# Shaping a minibinder against MobB

The target was molybdopterin-guanine dinucleotide biosynthesis protein B (MobB) from Pseudomonadota, a protein associated with molybdenum cofactor synthesis. Its binding site combined a helix face rich in threonine and alanine, the neighboring strands, and a stretch of loops and short helices.

Target sequence: MAPPVFGIAGWKNAGKTTLTTRLIADFAARGLRVAAVKHSHHAAMAGGPGTDSARHRAAGAAASALVWPGGWMLDGMRRGASEPMLDEVLAALPACDLVLVEGYKGAPHDKIETRRADQPDPRRLEGTVPGVVAVVADHAVETALPRFHSDDIAAIAGFILERTGLRLP

The binder was a 75-residue protein with three helices, the second of which made most of the contacts.

Starting sequence: GREELYEAFEAEVKRQILRKYPNPDEQAKHILRILFFLDFSDFLLRVSDGEDVPAVLNERVSNAKADFESFLANR

In silico complex, binder last:
Amino acid sequence: MAPPVFGIAGWKNAGKTTLTTRLIADFAARGLRVAAVKHSHHAAMAGGPGTDSARHRAAGAAASALVWPGGWMLDGMRRGASEPMLDEVLAALPACDLVLVEGYKGAPHDKIETRRADQPDPRRLEGTVPGVVAVVADHAVETALPRFHSDDIAAIAGFILERTGLRLP
Amino acid sequence: GREELYEAFEAEVKRQILRKYPNPDEQAKHILRILFFLDFSDFLLRVSDGEDVPAVLNERVSNAKADFESFLANR
């Protein structure tokens, strides 16, 4: 069975990454194997310079993997092509219990919209993109959806577990 | 460029996190790599949009440290 996919979406500086990392830490502490996918339109978001994977790519490799006793890392390159669709990324993931996707807001998976009072763009994703099932904000917001304060990680994590039907190990 | 930003971010993670937690087990190393990936990605994005490098660096590494400490405390 493919693992459930749940999204964290929002406009620039709406708190997506902060929520995603806090949820990853929470789910991992509970014993879940969580994969993270981050959509970014900036080409230089993965891997460090001088790493073996960077050298493999510079030499022309289509992909590079680093393997160690506790895990592995995979890095792929698609020159001249459009960015991969989310389904392609998901198909490449190793076995895990849950996939958290930051971004890919147009894809149909269930997602939380994050909002911050000080975000520069006041637009809402609720009602404009598919799959928004809750709002997480650091301030009071008007919404017909379930609403959580950004600091209430336990409640947000519980909501995601309920929506996905995951059982804790 | 990106190389300099990566090196600055990696150095700060080493200074703030690995100095305090020098011998993480394999699970902790794995979690830290994921946190690094996400926080560095956000750092790069915000710097490319013109935000102040030292301020965003401190914010993102502090976030990674807090999440890592929470993981260690609650596992």

All structures and effects came from a computer model's assessment of the interface, not from measurement. Each trial made one or two substitutions in the incumbent, the best binder so far, and was compared with it.

## Facing the target's helix and strands

Trial 1 changed I to L at position 34, and predicted binding was stronger. On the binder's second helix, isoleucine had rested against target I24, whereas leucine lightly brushed target I24, V34 and A36. Elsewhere, binder F37 and F40 gained contact with target P49 and binder D49 formed a hydrogen bond to target H42, while binder L44 left target M45. Leucine branches farther from the backbone than isoleucine, which may have let the helix settle more comfortably on this nonpolar patch. The variant became the incumbent.

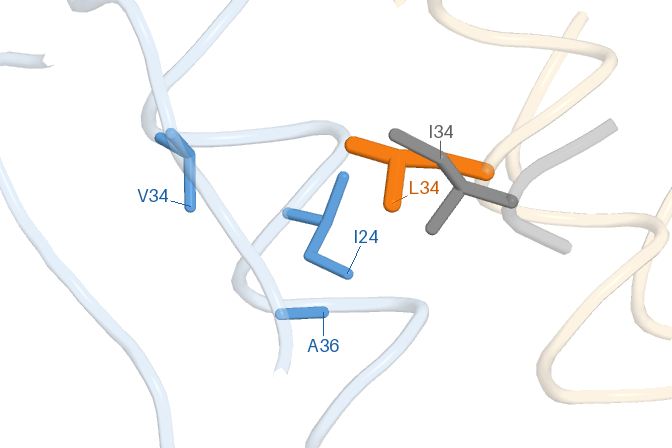
I to L at position 34, with the old side chain in gray, the new one in orange, and target I24, V34 and A36 in blue. Dashes in these pictures mark polar contacts in a single prediction; some don't hold up in repeat predictions, and the text doesn't count them.

Trial 2 combined I to Y at position 31 with F to I at position 71, a pair computed to be highly unfavorable. Binder I31 had leaned on target A28, and binder F71 had covered target A25, A28 and A29. The model could not place the variant reliably. Tyrosine may have crowded this alanine surface, or isoleucine may have covered too little of it.

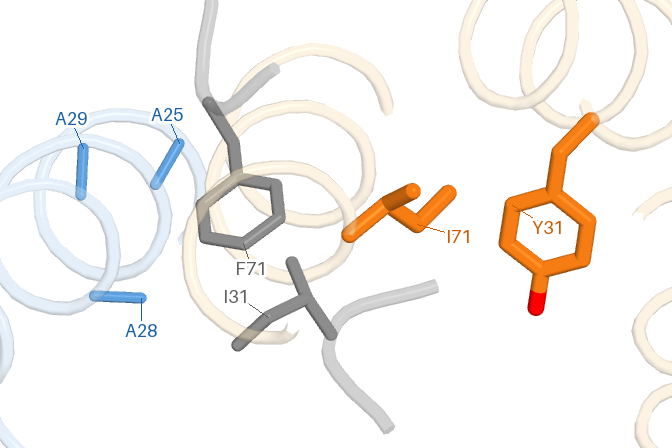
I to Y at position 31 and F to I at position 71, laid onto the earlier pose beside target A25, A28 and A29.

## Around the rim of the interface

In trial 3, E to L at position 51 and R to L at position 75 left predicted binding much weaker. Both sat in binder loops, E51 grazing target N13 and R75 lying against target A29. No dependable arrangement emerged for the variant. Losing two charges at the watery rim could have mattered, but such modest contacts did not explain so large a drop.

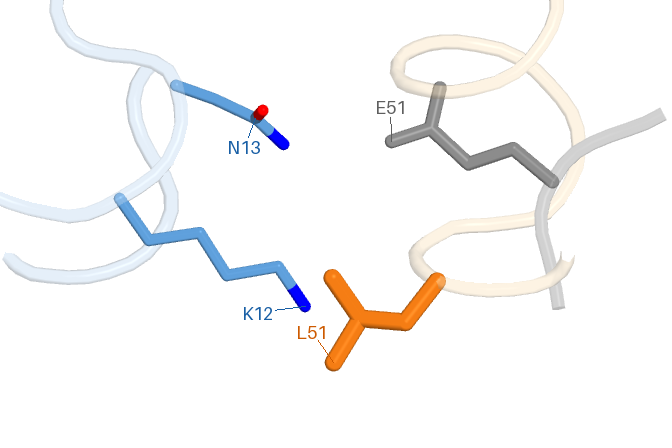
E to L at position 51, overlaid on the earlier pose near target K12 and N13.

Trial 4 paired R to F at position 33 with N to T at position 63, and the design was far less likely to bind, by the model. Binder R33 had rested on target W68, while N63, on the third helix, had hydrogen-bonded to target T21. The variant's placement was uncertain. The shorter threonine might have failed to reach its partner, though its effect could not be separated from that of the phenylalanine.

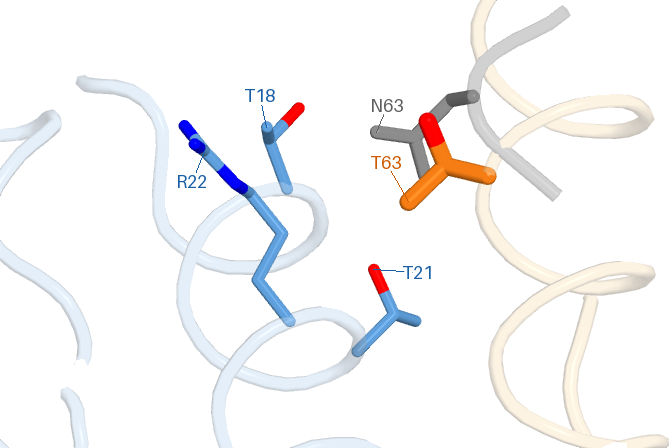
N to T at position 63, with target T18, T21 and R22.

Trial 5, E to F at position 26, was predicted to diminish binding sharply. Near the start of the second helix, glutamate had only skimmed target P69 and G70. Phenylalanine settled against G70, but binder R2 lost its hydrogen bond to the backbone of target G48, and binder F37 and F40 parted from target P49. The closer local contact seemed to come at the expense of the fit elsewhere.

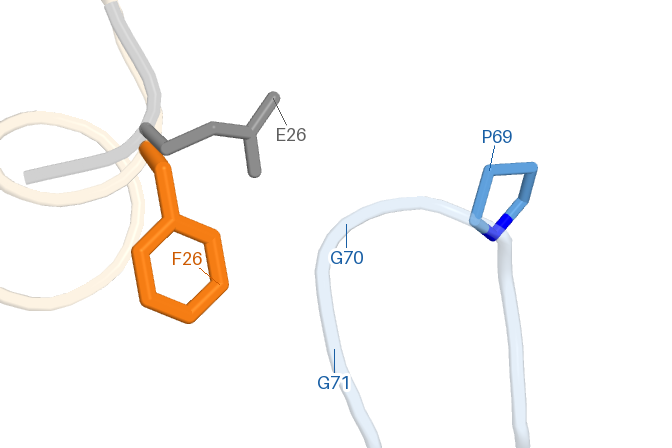
E to F at position 26, beside target P69, G70 and G71.

## Along the target's glycine-rich loop and its neighbors

With R to F at position 2, trial 6 reduced predicted binding. This first-helix arginine had hydrogen-bonded to the backbone of target A44, A46 and G48 and lain against G48 and P49, despite the nearby like charge of target R57. Phenylalanine simply rested on target G47 and G48. Binder Y6 also lost target T51, and binder F37 and F40 lost P49. Exposed backbone carbonyls suit a hydrogen-bond donor, and a nonpolar ring was probably a poor replacement.

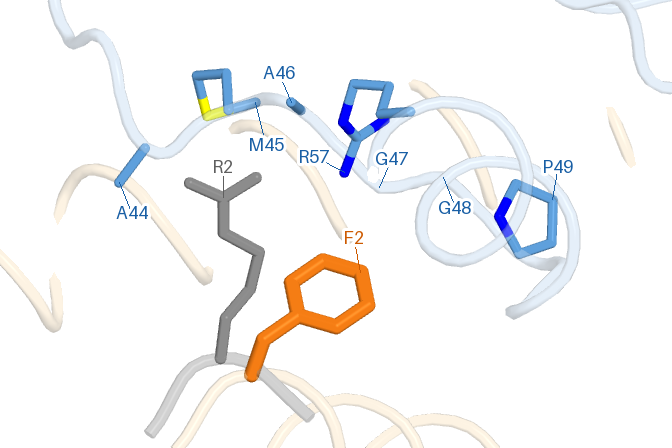
R to F at position 2, with target A44 through P49 and R57.

Trial 7 substituted S to Q at position 41, and predicted binding was much weaker. Both side chains, in the middle of the second helix, touched target K38, and glutamine added a hydrogen bond to the backbone of target M45. However, binder R2 lost its bonds to target A46 and G48, and binder Y6 left target T51. The longer side chain may have disturbed the very loop that R2 held.

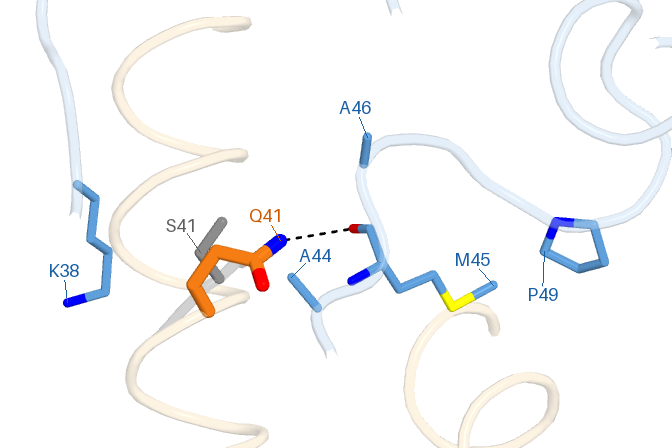
S to Q at position 41, among target K38, A44, M45, A46 and P49.

Trial 8 joined R to F at position 2 with Q to W at position 27, which was computed to be strongly unfavorable. Binder F2 met target M45 in place of arginine's backbone bonds. Tryptophan, for all its size, only grazed target A28 and L32, where glutamine had grazed A28. Contacts with target T51, W68 and P49 also disappeared. The drop exceeded that from F2 alone, suggesting that W27 added a cost in this combination.

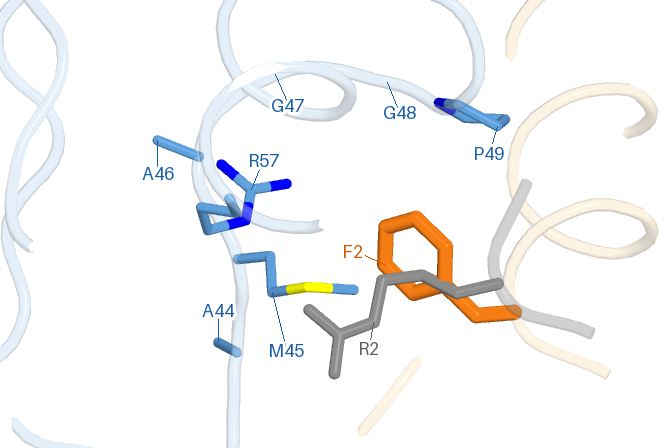
R to F at position 2, near target M45, G47, G48 and P49.

For trial 9, the substitution was R to G at position 33, and predicted binding improved. Arginine had lain against target W68, whereas glycine made no lasting target contact, and binder Y6 lost target T51. The contacts did not explain the gain. Glycine usually destabilizes a helix, but shedding a long, charged side chain may have given the second helix room against the target. G33 was carried forward with L34.

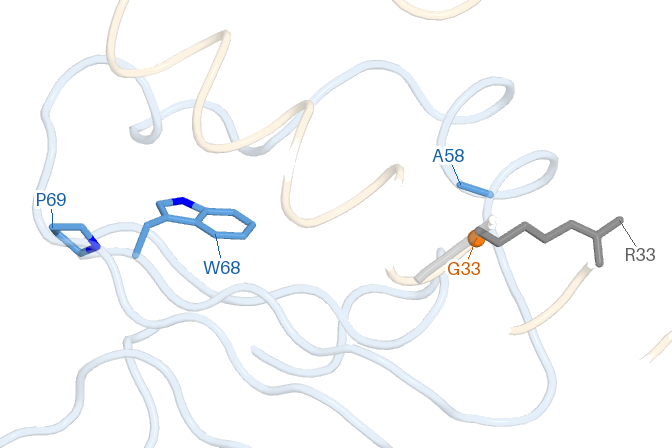
R to G at position 33, with target A58, W68 and P69.

Trial 10 brought R to N at position 2 and F to Y at position 37, making the design much less likely to bind, by the model. Binder R2 had bonded to the backbone of target G48, while the shorter asparagine merely brushed target A44. Binder F37 had lightly touched target S64, and tyrosine found no steady partner. The binder shifted, its D49 trading a hydrogen bond with target H42 for contact with target K12. Either the lost reach or the added hydroxyl could have been responsible.

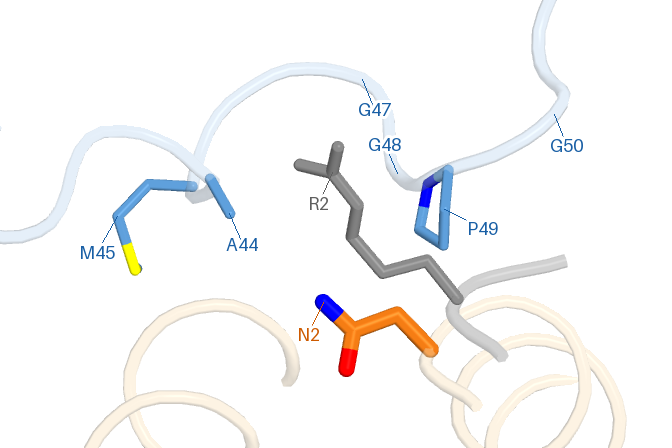
R to N at position 2, beside target A44, M45 and G47 through G50.

After E to D at position 10 in trial 11, predicted binding was essentially unchanged. The first-helix glutamate had had no steady target partner. Aspartate formed a salt bridge with target R57, and binder F37 gained contact with target A65. Salt bridges near solvent often give little net benefit because both charges must shed water, which may have applied here. The incumbent kept E10.

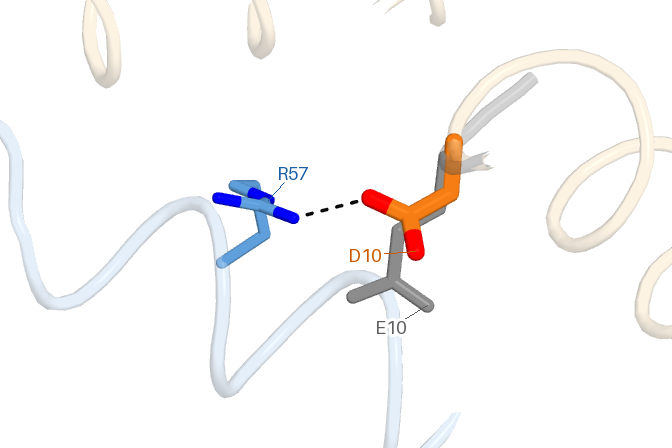
E to D at position 10, with target R57.

## Across the strand edge and the helix face

Trial 12 made two substitutions, I to V at position 31 and D to S at position 67, which were predicted to boost binding. Valine only grazed target A28, where isoleucine had sat firmly. Binder D67 had hydrogen-bonded to target T21 and pressed against T21 and R22, while serine just skimmed those two and target A25.

The gains appeared elsewhere: binder H30 bonded to the backbone of target V34, binder L34 closed onto V34, and binder F37 met target A36. Smaller side chains plausibly let the second helix sit closer to the strands, although neither substitution was tested alone. Both entered the incumbent.

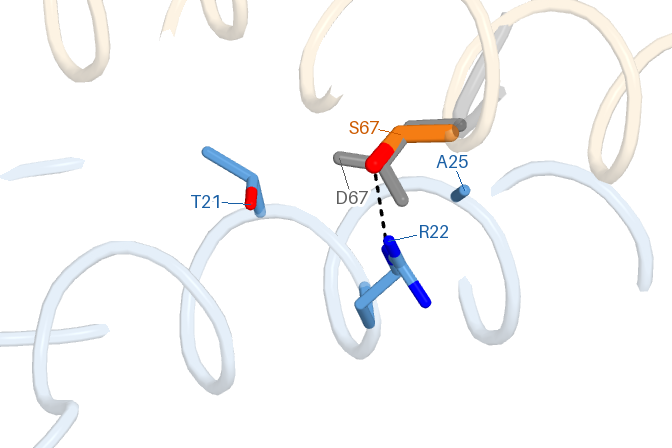
D to S at position 67, facing target T21, R22 and A25.

In trial 13, H to Y at position 30 came with L to D at position 45, and predicted binding was greatly reduced. Binder H30 had hydrogen-bonded to the backbone of target V34 and A61 and rested on A62. Binder L45 had nestled against target H42 and M45. The model found no trustworthy placement for the variant. A larger ring at the strand edge and a charge in place of nonpolar packing were both plausible liabilities.

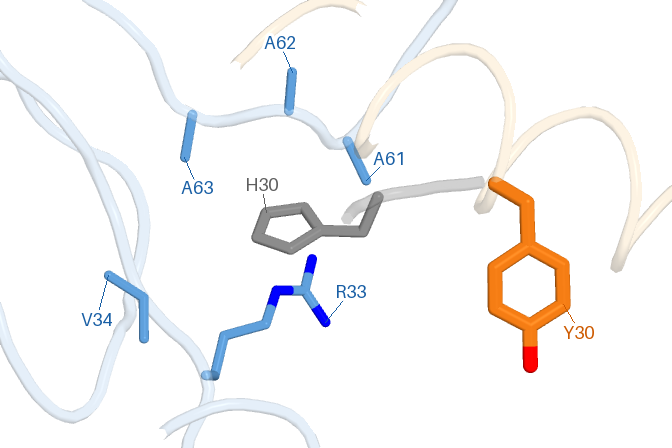
H to Y at position 30, laid onto the earlier pose near target R33, V34 and A61 through A63.

Trial 14 tested H to R at position 30, and predicted binding stayed about the same. Arginine kept the contact with target A62 but not histidine's backbone hydrogen bonds, while binder D49 gained contact with target K12. Those bonds therefore appeared dispensable, at least with a flexible polar replacement. The incumbent retained H30.

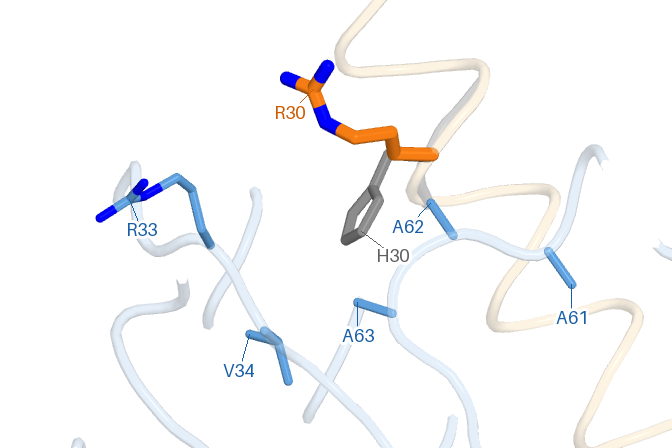
H to R at position 30, with target V34, A61 and A62.

Trial 15 made H to Y at position 30 on its own, and it was computed to be very unfavorable. Where histidine had fitted against target V34, A61 and A62, tyrosine left the binder without a reliable position. This substitution was thus enough for a large loss without D45. Since arginine had given up the same hydrogen bonds harmlessly, tyrosine's rigid bulk was the likelier problem.

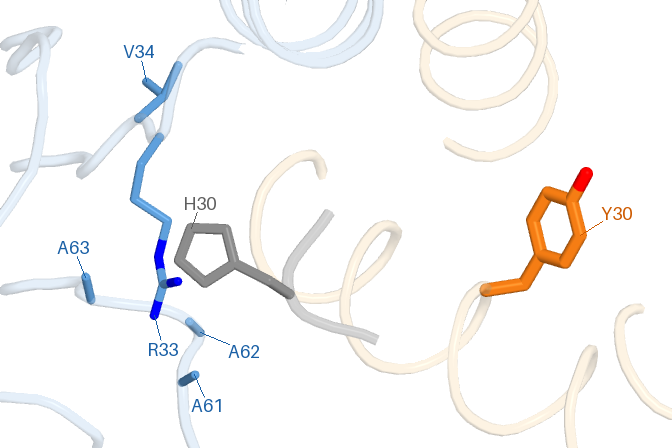
H to Y at position 30, superimposed on the earlier pose beside target V34, A61 and A62.

Trial 16 changed L to Y at position 35, and predicted binding was far weaker. Leucine, on the second helix, had sat against target T21, and the variant could not be positioned with confidence. Binder L38 and N63 also converged on that threonine, so there was probably little space for an aromatic ring and its hydroxyl.

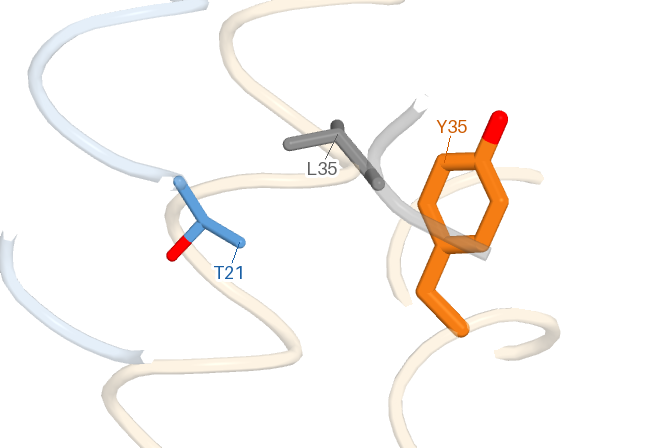
L to Y at position 35, overlaid on the earlier pose next to target T21.

Trial 17 coupled F to E at position 37 with D to S at position 49, and was predicted to diminish binding severely. Binder F37 had spread across target A36, K38, S64, A65 and L66, whereas glutamate scarcely reached target L66 and M73. Binder D49 had made a salt bridge to target K12 and a hydrogen bond to target H42, but serine only brushed K12. The binder shifted, losing R2's bond to target A44 and H30's hold on target V34 and A62. Removing either the ring or the charge pair could have unseated it, and the incumbent stood.

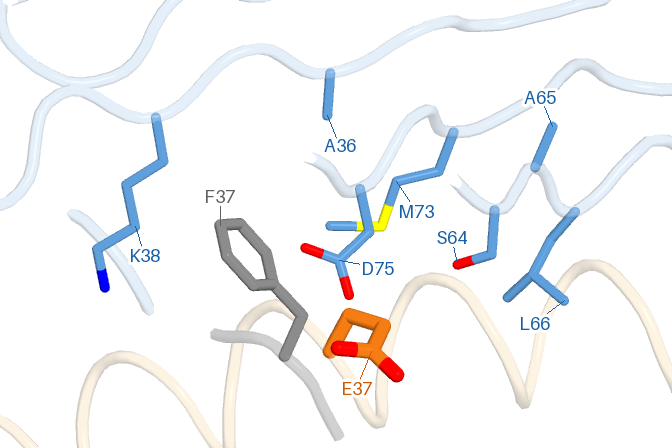
F to E at position 37, with target A36, K38, S64 through L66, and M73.

## The interface as a whole

The best design was the one from trial 12, with predicted binding far stronger than at the start and a confidently modelled interface. It carried I to V at position 31, R to G at position 33, I to L at position 34 and D to S at position 67.

Final sequence: GREELYEAFEAEVKRQILRKYPNPDEQAKHVLGLLFFLDFSDFLLRVSDGEDVPAVLNERVSNAKASFESFLANR

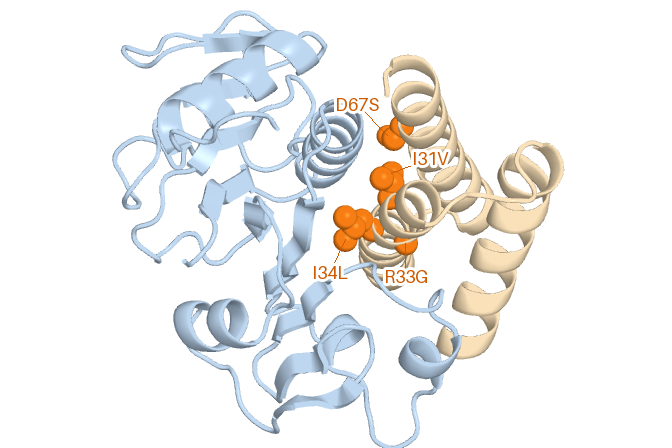
The final complex, with the target in pale blue, the binder in pale orange, and side chains that differ from the start as orange spheres.

The predictions favored a second helix with a nonpolar center: leucines at 34, 35 and 38 against the target's helix and strands, phenylalanine at 37 across the strands, and leucines at 44 and 45 by target M45. On the third helix, F71 covered the target's alanine patch. Polar binder residues surrounded this center. R2, Y6 and H30 bonded to target backbone, D49 paired with target K12 and H42, and R60 and N63 bonded to target T18 and T21. Many of these roles rested on modelled contacts or paired substitutions alone.

The predictions also favored leaving room, with glycine at 33, the smaller pair of valine and serine at 31 and 67, serine at 41, and histidine or a flexible arginine at 30. They argued against phenylalanine at 2 or 26, tyrosine at 30 or 35, and glutamine at 41. Against this target, a new local contact appeared to matter less than how well the rest of the binder could settle around it.